# Designing a minibinder for immunity protein YezG

The target is the bacterial immunity protein YezG: MQDLYQLIGEKLNDIIPGEWTKIYLYAEVLDDSTMVLFHFRTPENNQIIYSQDIPSHYNVSKDIFKTLLRELRELFEELRTEHRNNNDDVWTNLTLTLDRSGEFQLDYNYDDILASELDGYERIAIWEYKNLGILPEDEDDKEFVISYLGL

The starting binder: ETELEYRLRRIMRRLDRLLERIRREEEEEEDDDDFDDEEIAGRAGLFELAETLKNHRSMSPAELAQLLKRVDRAMFYYLFGRPPAWFRRR

Backbone model:
């Protein structure tokens, strides 16, 4: 059996064109829907860069980025399939952190995303606050996070 | 503002921003580029959802709440991943 964790780390390194010191990744994997996004820190200015900004930030091909991101999503789909084949409960979302030393952590969450009272943007905004300490720039989304978390 | 009106306003704003981004991308694309079939279907599905959402005032609150969940799911997985089959097959 192939080590999916190693393949995920290699794919992340392929997607990010420059140097990075830490990666924070969120994924949702459902039966017929998958999403992945991540943020990463750079060594020169400790900047956090959002994965969707990679093409504009590094001036690289959107088509290449979309292809690499699709391949990354497929690895998470394969990971979920492996867990299902082992008769494990099936997670719906996860958080992955990876630092440049190779320290790797993967936390699974089993909540029923389809039954969630939170919409997709709300789930991401809450995740970003809890993992990165950042609030949305959009005022409506910011107000939601502040109210929801009691800040 | 009711909770449903609040959710409608936020989701419509997000959909409008996404559609604006899509239109801008179409203006920037080379005219001879082949379109990815899933990308084409996803864009068409989003525009159809936007047309349906324009009629929100004629919907019961329950119908609107369901539509907003469908719009959110379609936008979210289109933007960050792979949308559900019902959306892709439009």
């Amino acid at each position: 059996m192939q080590d999916l964790y190693q393949l995920i780390g290699e794919k992340l390194n392929d997607i990010i064109p420059g140097e990075w010191t830490k990666i924070y990744l969120y994924a949702e994997v459902l039966d017929d829907s998958t999403m992945v996004l991540f943020h990463f820190r750079t060594p020169e200015n400790n900047q956090i860069i959002y994965s969707q900004d990679i093409p504009s930030h590094y001036n690289v091909s959107k088509d290449i980025f979309k292809t690499l991101l699709r391949e990354l999503r497929e690895l998470f789909e394969e990971l979920r399939t492996e867990h299902r084949n082992n008769n494990d409960d099936v997670w719906t979302n996860l958080t992955l952190t990876l630092d440049r030393s190779g320290e790797f952590q993967l936390d699974y969450n089993y909540d029923d995303i389809l039954a969630s009272e939170l919409d997709g943007y709300e789930r991401i905004a809450i995740w970003e606050y809890k993992n990165l300490g950042i609030l949305p720039e959009d005022e409506d989304d910011k107000e939601f996070v502040i109210s929801y978390l009691g800040l | 503002e009711t909770e449903l009106e609040y959710r409608l306003r936020r989701i419509m704003r997000r959909l409008d921003r996404l559609l604006e981004r899509i239109r801008r991308e179409e203006e920037e694309e080379e005219d001879d580029d082949d379109f990815d079939d899933e990308e084409i279907a996803g864009r068409a599905g989003l525009f159809e959802l936007a047309e349906t959402l324009k009629n929100h005032r004629s919907m019961s609150p329950a119908e609107l709440a369901q539509l907003l969940k469908r719009v959110d799911r379609a936008m979210f997985y289109y933007l960050f991943g792979r949308p559900p089959a019902w959306f892709r097959r439009r």

Every structure here is computed, as is every verdict on whether binding rises, falls or holds; nothing is measured.

## R10P+A85I

Does R10P+A85I reduce the binder's predicted affinity? Yes, sharply. In the binder's first helix, R10 forms salt bridges with target E122 and D141, while A85, in the fourth, grazes target D32. The candidate has no reliable modelled pose. Proline tends to break helices, making it the likelier culprit, but neither swap is tested alone.

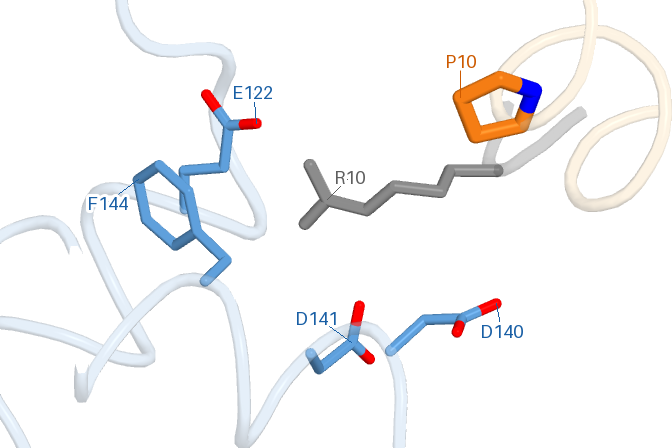
R10P, with the old side chain gray, the new one orange, and target E122, D140, D141 and F144 blue. In every panel, a dashed line is a polar contact in that particular model; the discussion ignores those that don't recur across predictions.

## R10Y+R13K

Does the R10Y+R13K variant hold the modelled target more tightly? Seemingly not; its grip loosens greatly. Tyrosine gives up R10's salt bridges and only brushes the target. One turn along, K13 keeps neither of R13's bridges to target D138 and D140. The ring may fit this acidic patch poorly enough to unsettle its neighbor.

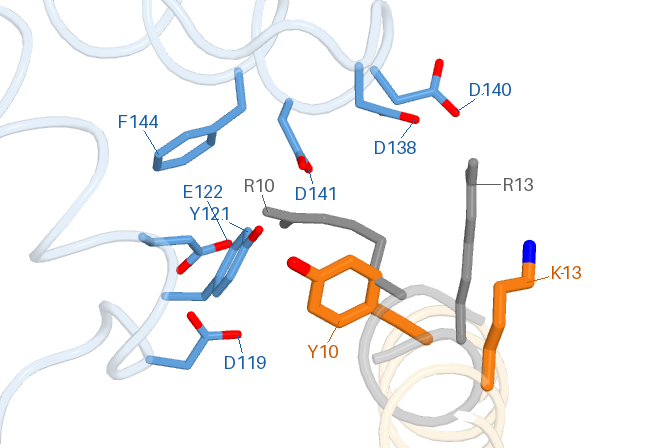
R10Y+R13K beside target E122, D138, D140 and D141.

## R73E

What's the binding outcome of R73E? A large predicted reduction. Binder R73, in the third helix, pairs with target D32, hydrogen-bonds to S33 and rests against L114. Glutamate keeps none of this, plausibly because D32 repels it.

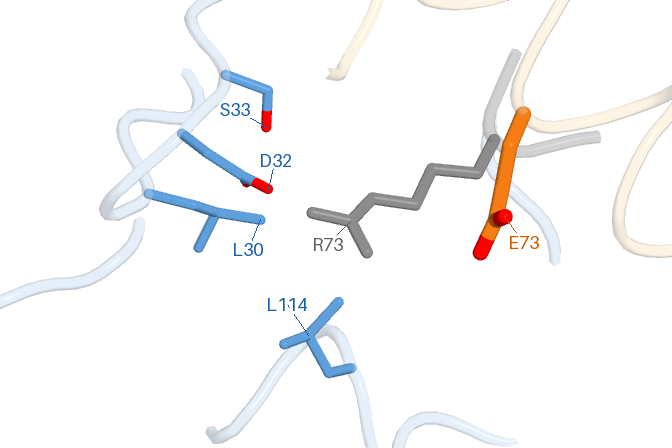
R73E near target L30, D32, S33 and L114.

## R14K+M75L

Does R14K+M75L help, hurt or leave binding alone? It is predicted to be neutral. In the first helix, K14 retains arginine's contacts with target Y121 and D141 but drops the bridge to D119, which binder R10 picks up. In the third, L75 settles against Y121, which methionine only skims. These conservative swaps seem to trade contacts evenly, and the starting design remains the incumbent, the best so far.

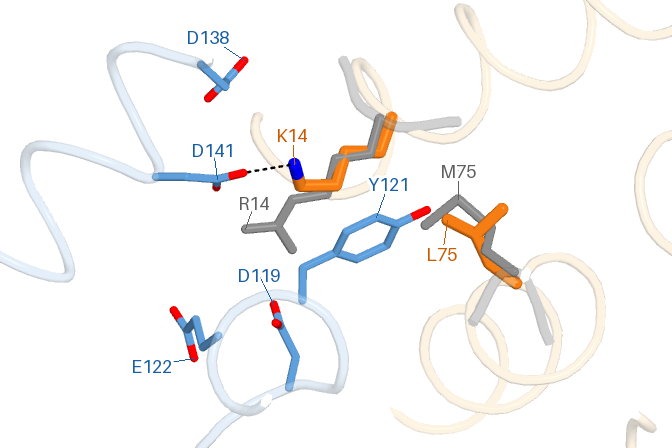
R14K+M75L with target D119, Y121 and D141.

## R73H

Is R73H a good idea or a bad one for binding? A good one: predicted affinity rises. Histidine loses the contacts with target D32 and L114, but keeps the hydrogen bond to S33 and nestles against it. Elsewhere, binder R14 gains a bridge to target E122 and M75 meets Y121. So this position needs no salt bridge, and a compact polar ring may seat the binder better. The candidate becomes the incumbent.

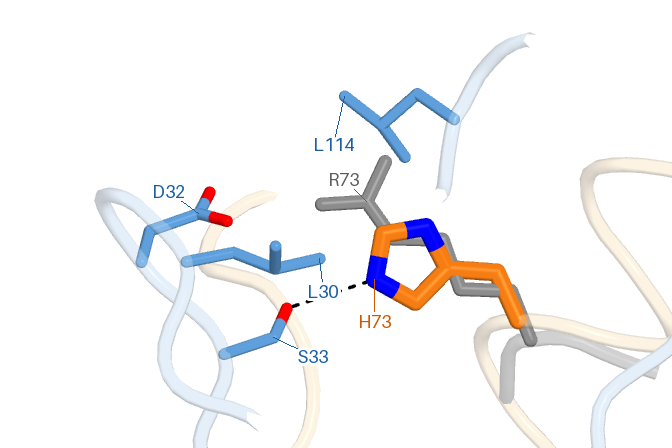
R73H beside target L30, D32, S33 and L114.

## E20A+Q66A

Any binding penalty from E20A+Q66A? Yes, a predicted penalty. Neither binder position holds a lasting target contact before or after, so direct contacts don't explain it. The effect may be indirect: binder R14 loses its bridge to target E122, and binder E39 its bridge to target K66.

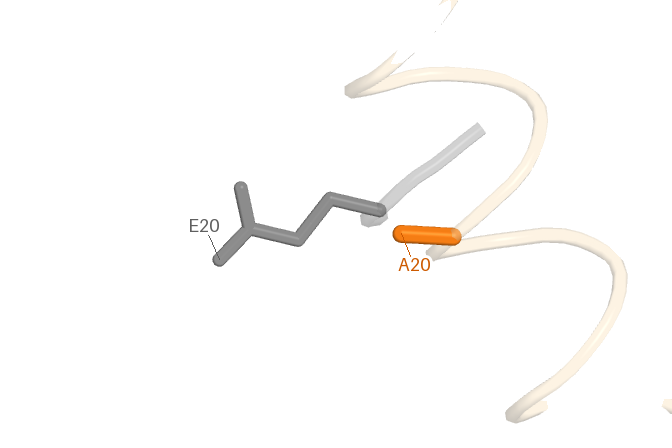
E20A, with no target residue near enough to draw.

## R10E+R17F

Does R10E+R17F lower computed affinity? Yes, steeply. The incumbent's R10 bridges to target E122, D140 and D141, and its R17 to D138. Neither replacement keeps a stable contact, and binder R9 and R13 lose their bridges too. Removing two positive charges and adding a negative one probably drives the first helix off this acidic surface.

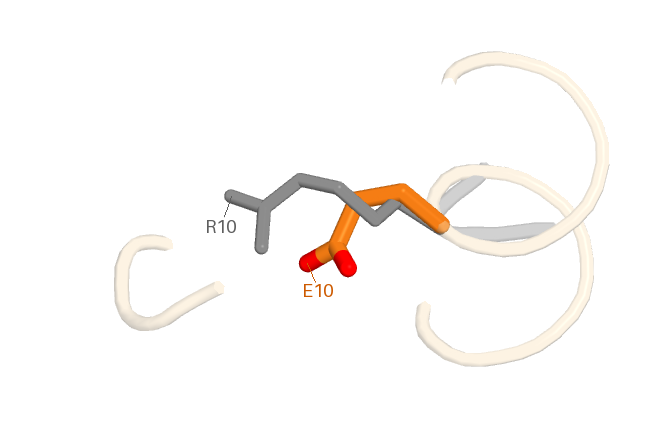
R10E, with the old binder laid onto the new pose and no target residue within drawing range.

## L79E

Does the L79E variant cling more tightly in the model? Seemingly not; its grip stays similar. Binder L79, in the third helix, lies against target Y121. Glutamate hydrogen-bonds to that tyrosine instead, and makes a backbone hydrogen bond to target Q52. Tyrosine offers both a ring and a hydroxyl, which may explain why either partner serves. The incumbent stays.

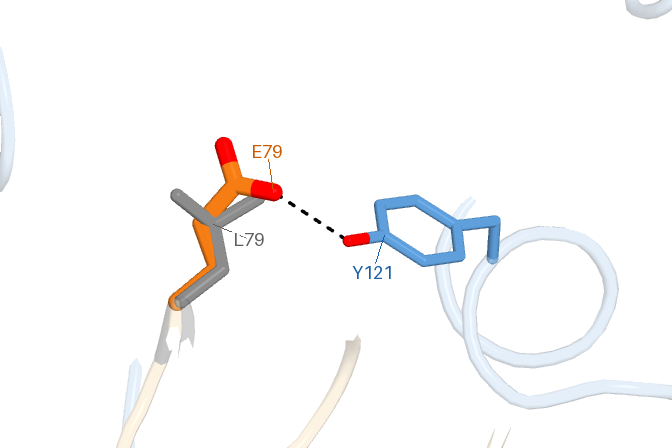
L79E next to target Y121.

## R10M+R13K

What does R10M+R13K do to binding? It brings a predicted improvement. M10 abandons three salt bridges and simply leans on target D140, while K13 preserves the bridges to D138 and D140. The lost contacts don't explain the gain, though flexible, helix-friendly methionine may fit well where other binder residues already supply charge.

R13K also appears in the much poorer R10Y candidate, which casts suspicion on the tyrosine, although that candidate lacks H73 as well. Both swaps join R73H in the new incumbent.

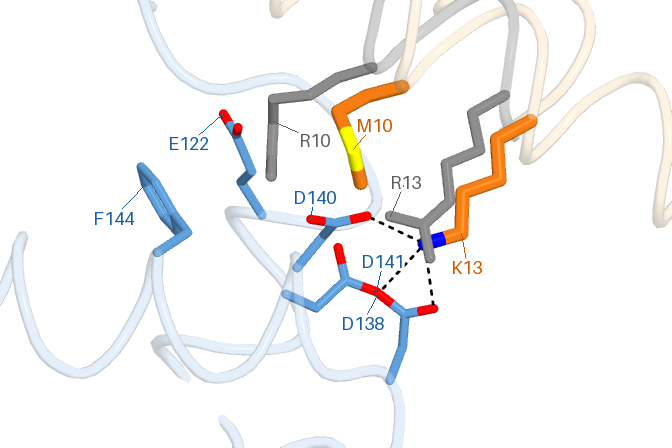
R10M+R13K among target E122, D138, D140, D141 and F144.

## R7K+P83D

How does R7K+P83D rate: helpful, harmful or neutral? Harmful, by prediction. K7, in the first helix, keeps arginine's bridges to target D119 and E122. In the loop after the third helix, D83 loses proline's faint touch on target D32 and S33, and binder A85 loses its backbone hydrogen bond to D32. A looser loop carrying an acid near D32 is a plausible cause, though the swaps aren't separated.

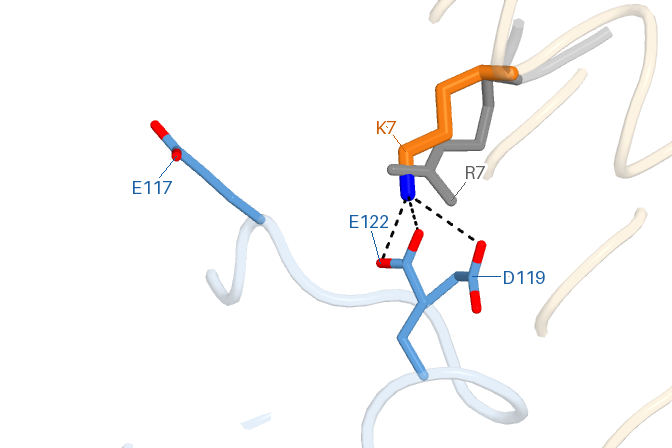
R7K with target E117, D119 and E122.

## T52R

And T52R, good idea or bad? Neither, really; computed binding holds steady. This position in the binder's second helix has no persistent target contact with either side chain, so the added charge apparently finds no partner. The incumbent is unchanged.

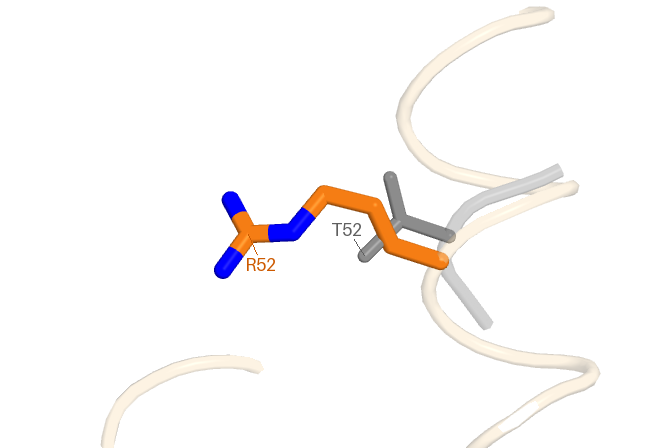
T52R, with no target residue close enough to show.

## H73F+A85K

Is there a binding cost to H73F+A85K? Yes, the model predicts one. F73 lies against target L30, S33 and L114 but cannot make histidine's hydrogen bond to S33. K85 barely reaches target D32, where alanine fits closely and makes a backbone hydrogen bond. Either loss could outweigh the added nonpolar contact.

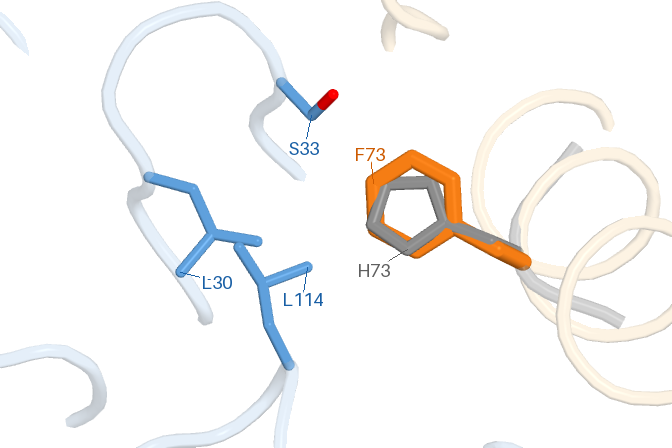
H73F against target L30, S33 and L114.

## D72N+A85K

Does D72N+A85K weaken predicted affinity? Yes, it seems to. Binder D72, in the third helix, sits near the like charge of target D119 but hydrogen-bonds to the backbone of G120. Asparagine removes the repulsion and loses that bond. K85 again gives up the hold on D32, so it may underlie both this decline and the previous one.

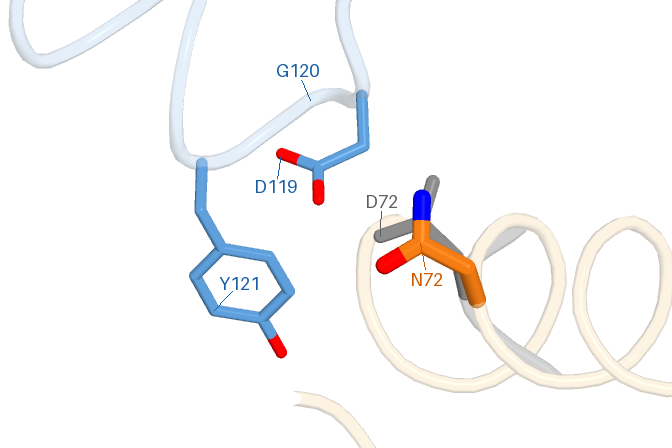
D72N beside target D119, G120 and Y121.

## E39P+D72R

Does the E39P+D72R variant have a firmer modelled hold? Seemingly not; it is far looser. P39 forfeits the salt bridge to target K66 and may distort the binder's second helix. R72 trades the G120 bond for hydrogen bonds to the backbone of target S116 and E117, and forms no salt bridge with D119. Either swap could be responsible.

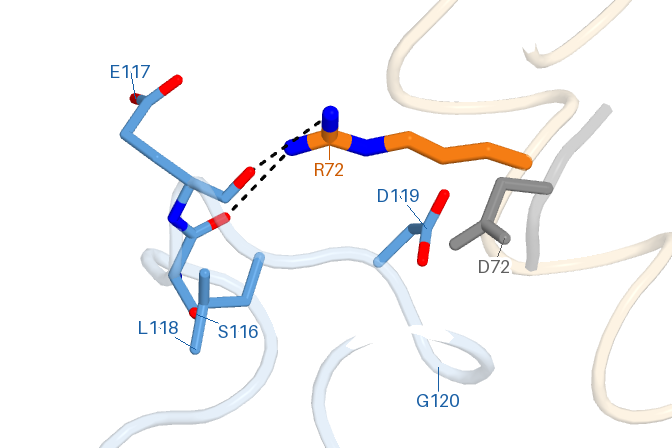
D72R with target S116, E117, D119 and G120.

## R7M+R17Y

What becomes of binding with R7M+R17Y? A reduction is predicted. Binder R7 bridges to target D119 and E122, and R17 to D138; neither uncharged replacement keeps a lasting contact. Unlike position 10, at least one of these positions seems to need its charge.

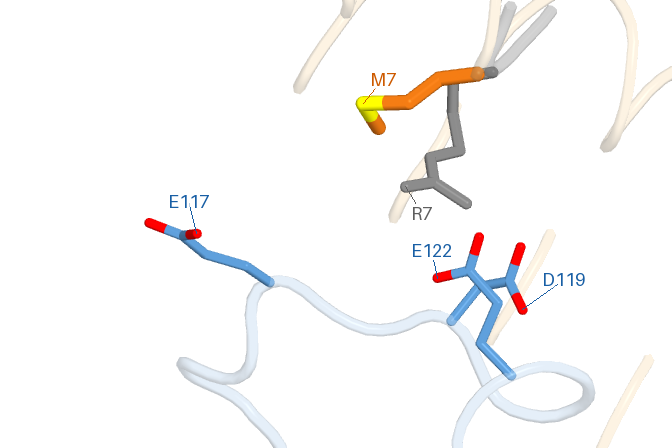
R7M near target E117, D119 and E122.

## Y6W+R82W

Does Y6W+R82W help, hurt or change nothing? It is predicted to hurt badly. In the first helix, W6 presses on target E122 and F144, which tyrosine only grazes. In the loop, W82 keeps the backbone hydrogen bond with target T34 but exchanges the salt bridge to target E77 for contact with R70. Binder Y77, F80 and A85 each lose a contact too, suggesting that the added bulk disturbs the fit.

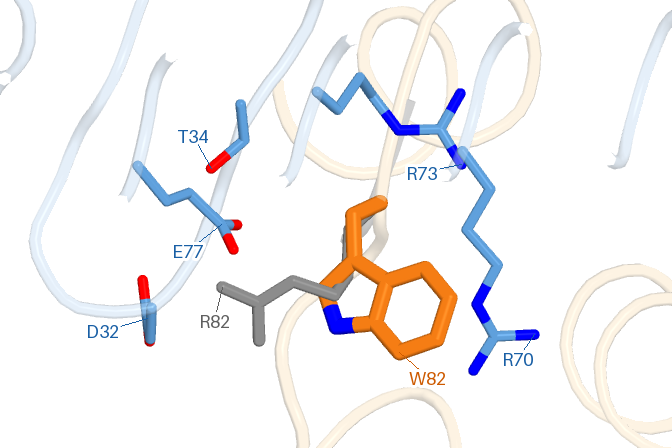
R82W among target D32, T34, R70, R73 and E77.

## What YezG wants from a binder

The best design carries R10M+R13K+R73H and is predicted to bind far better than the start, with a confidently modelled interface: ETELEYRLRMIMKRLDRLLERIRREEEEEEDDDDFDDEEIAGRAGLFELAETLKNHRSMSPAELAQLLKRVDHAMFYYLFGRPPAWFRRR

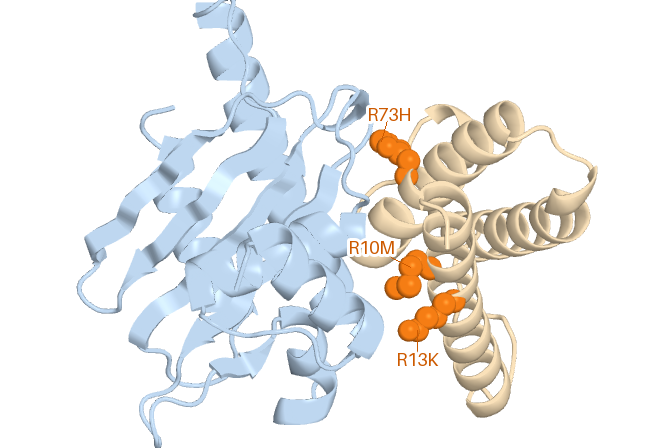
The final complex, with the target pale blue, the binder pale orange, and side chains that differ from the start as orange spheres.

The predictions favor a positively charged first helix, with binder R7, R9, K13, R14 and R17 facing target D119, E122, D138, D140 and D141. At position 10 they favor methionine, as tested alongside K13.

On the third helix, binder F76, Y77 and F80 cover a largely nonpolar surface that includes target M35, L37, Y121 and I124. These aromatics are never swapped, so their importance is inferred from contacts. Around them, the favored design keeps polar anchors: H73 to target S33, D72 to the G120 backbone, E39 to target K66, R82 to target T34 and E77, and the backbone of small A85 to target D32.

The predictions disfavor glutamate at binder position 73. With less certainty, since these swaps come in pairs, they also disfavor proline within helices, tyrosine or glutamate at 10, stripping charge from 7 and 17, and bulky replacements at 82 or 85. Extra contacts and complementary charges alone do not ensure better predicted binding.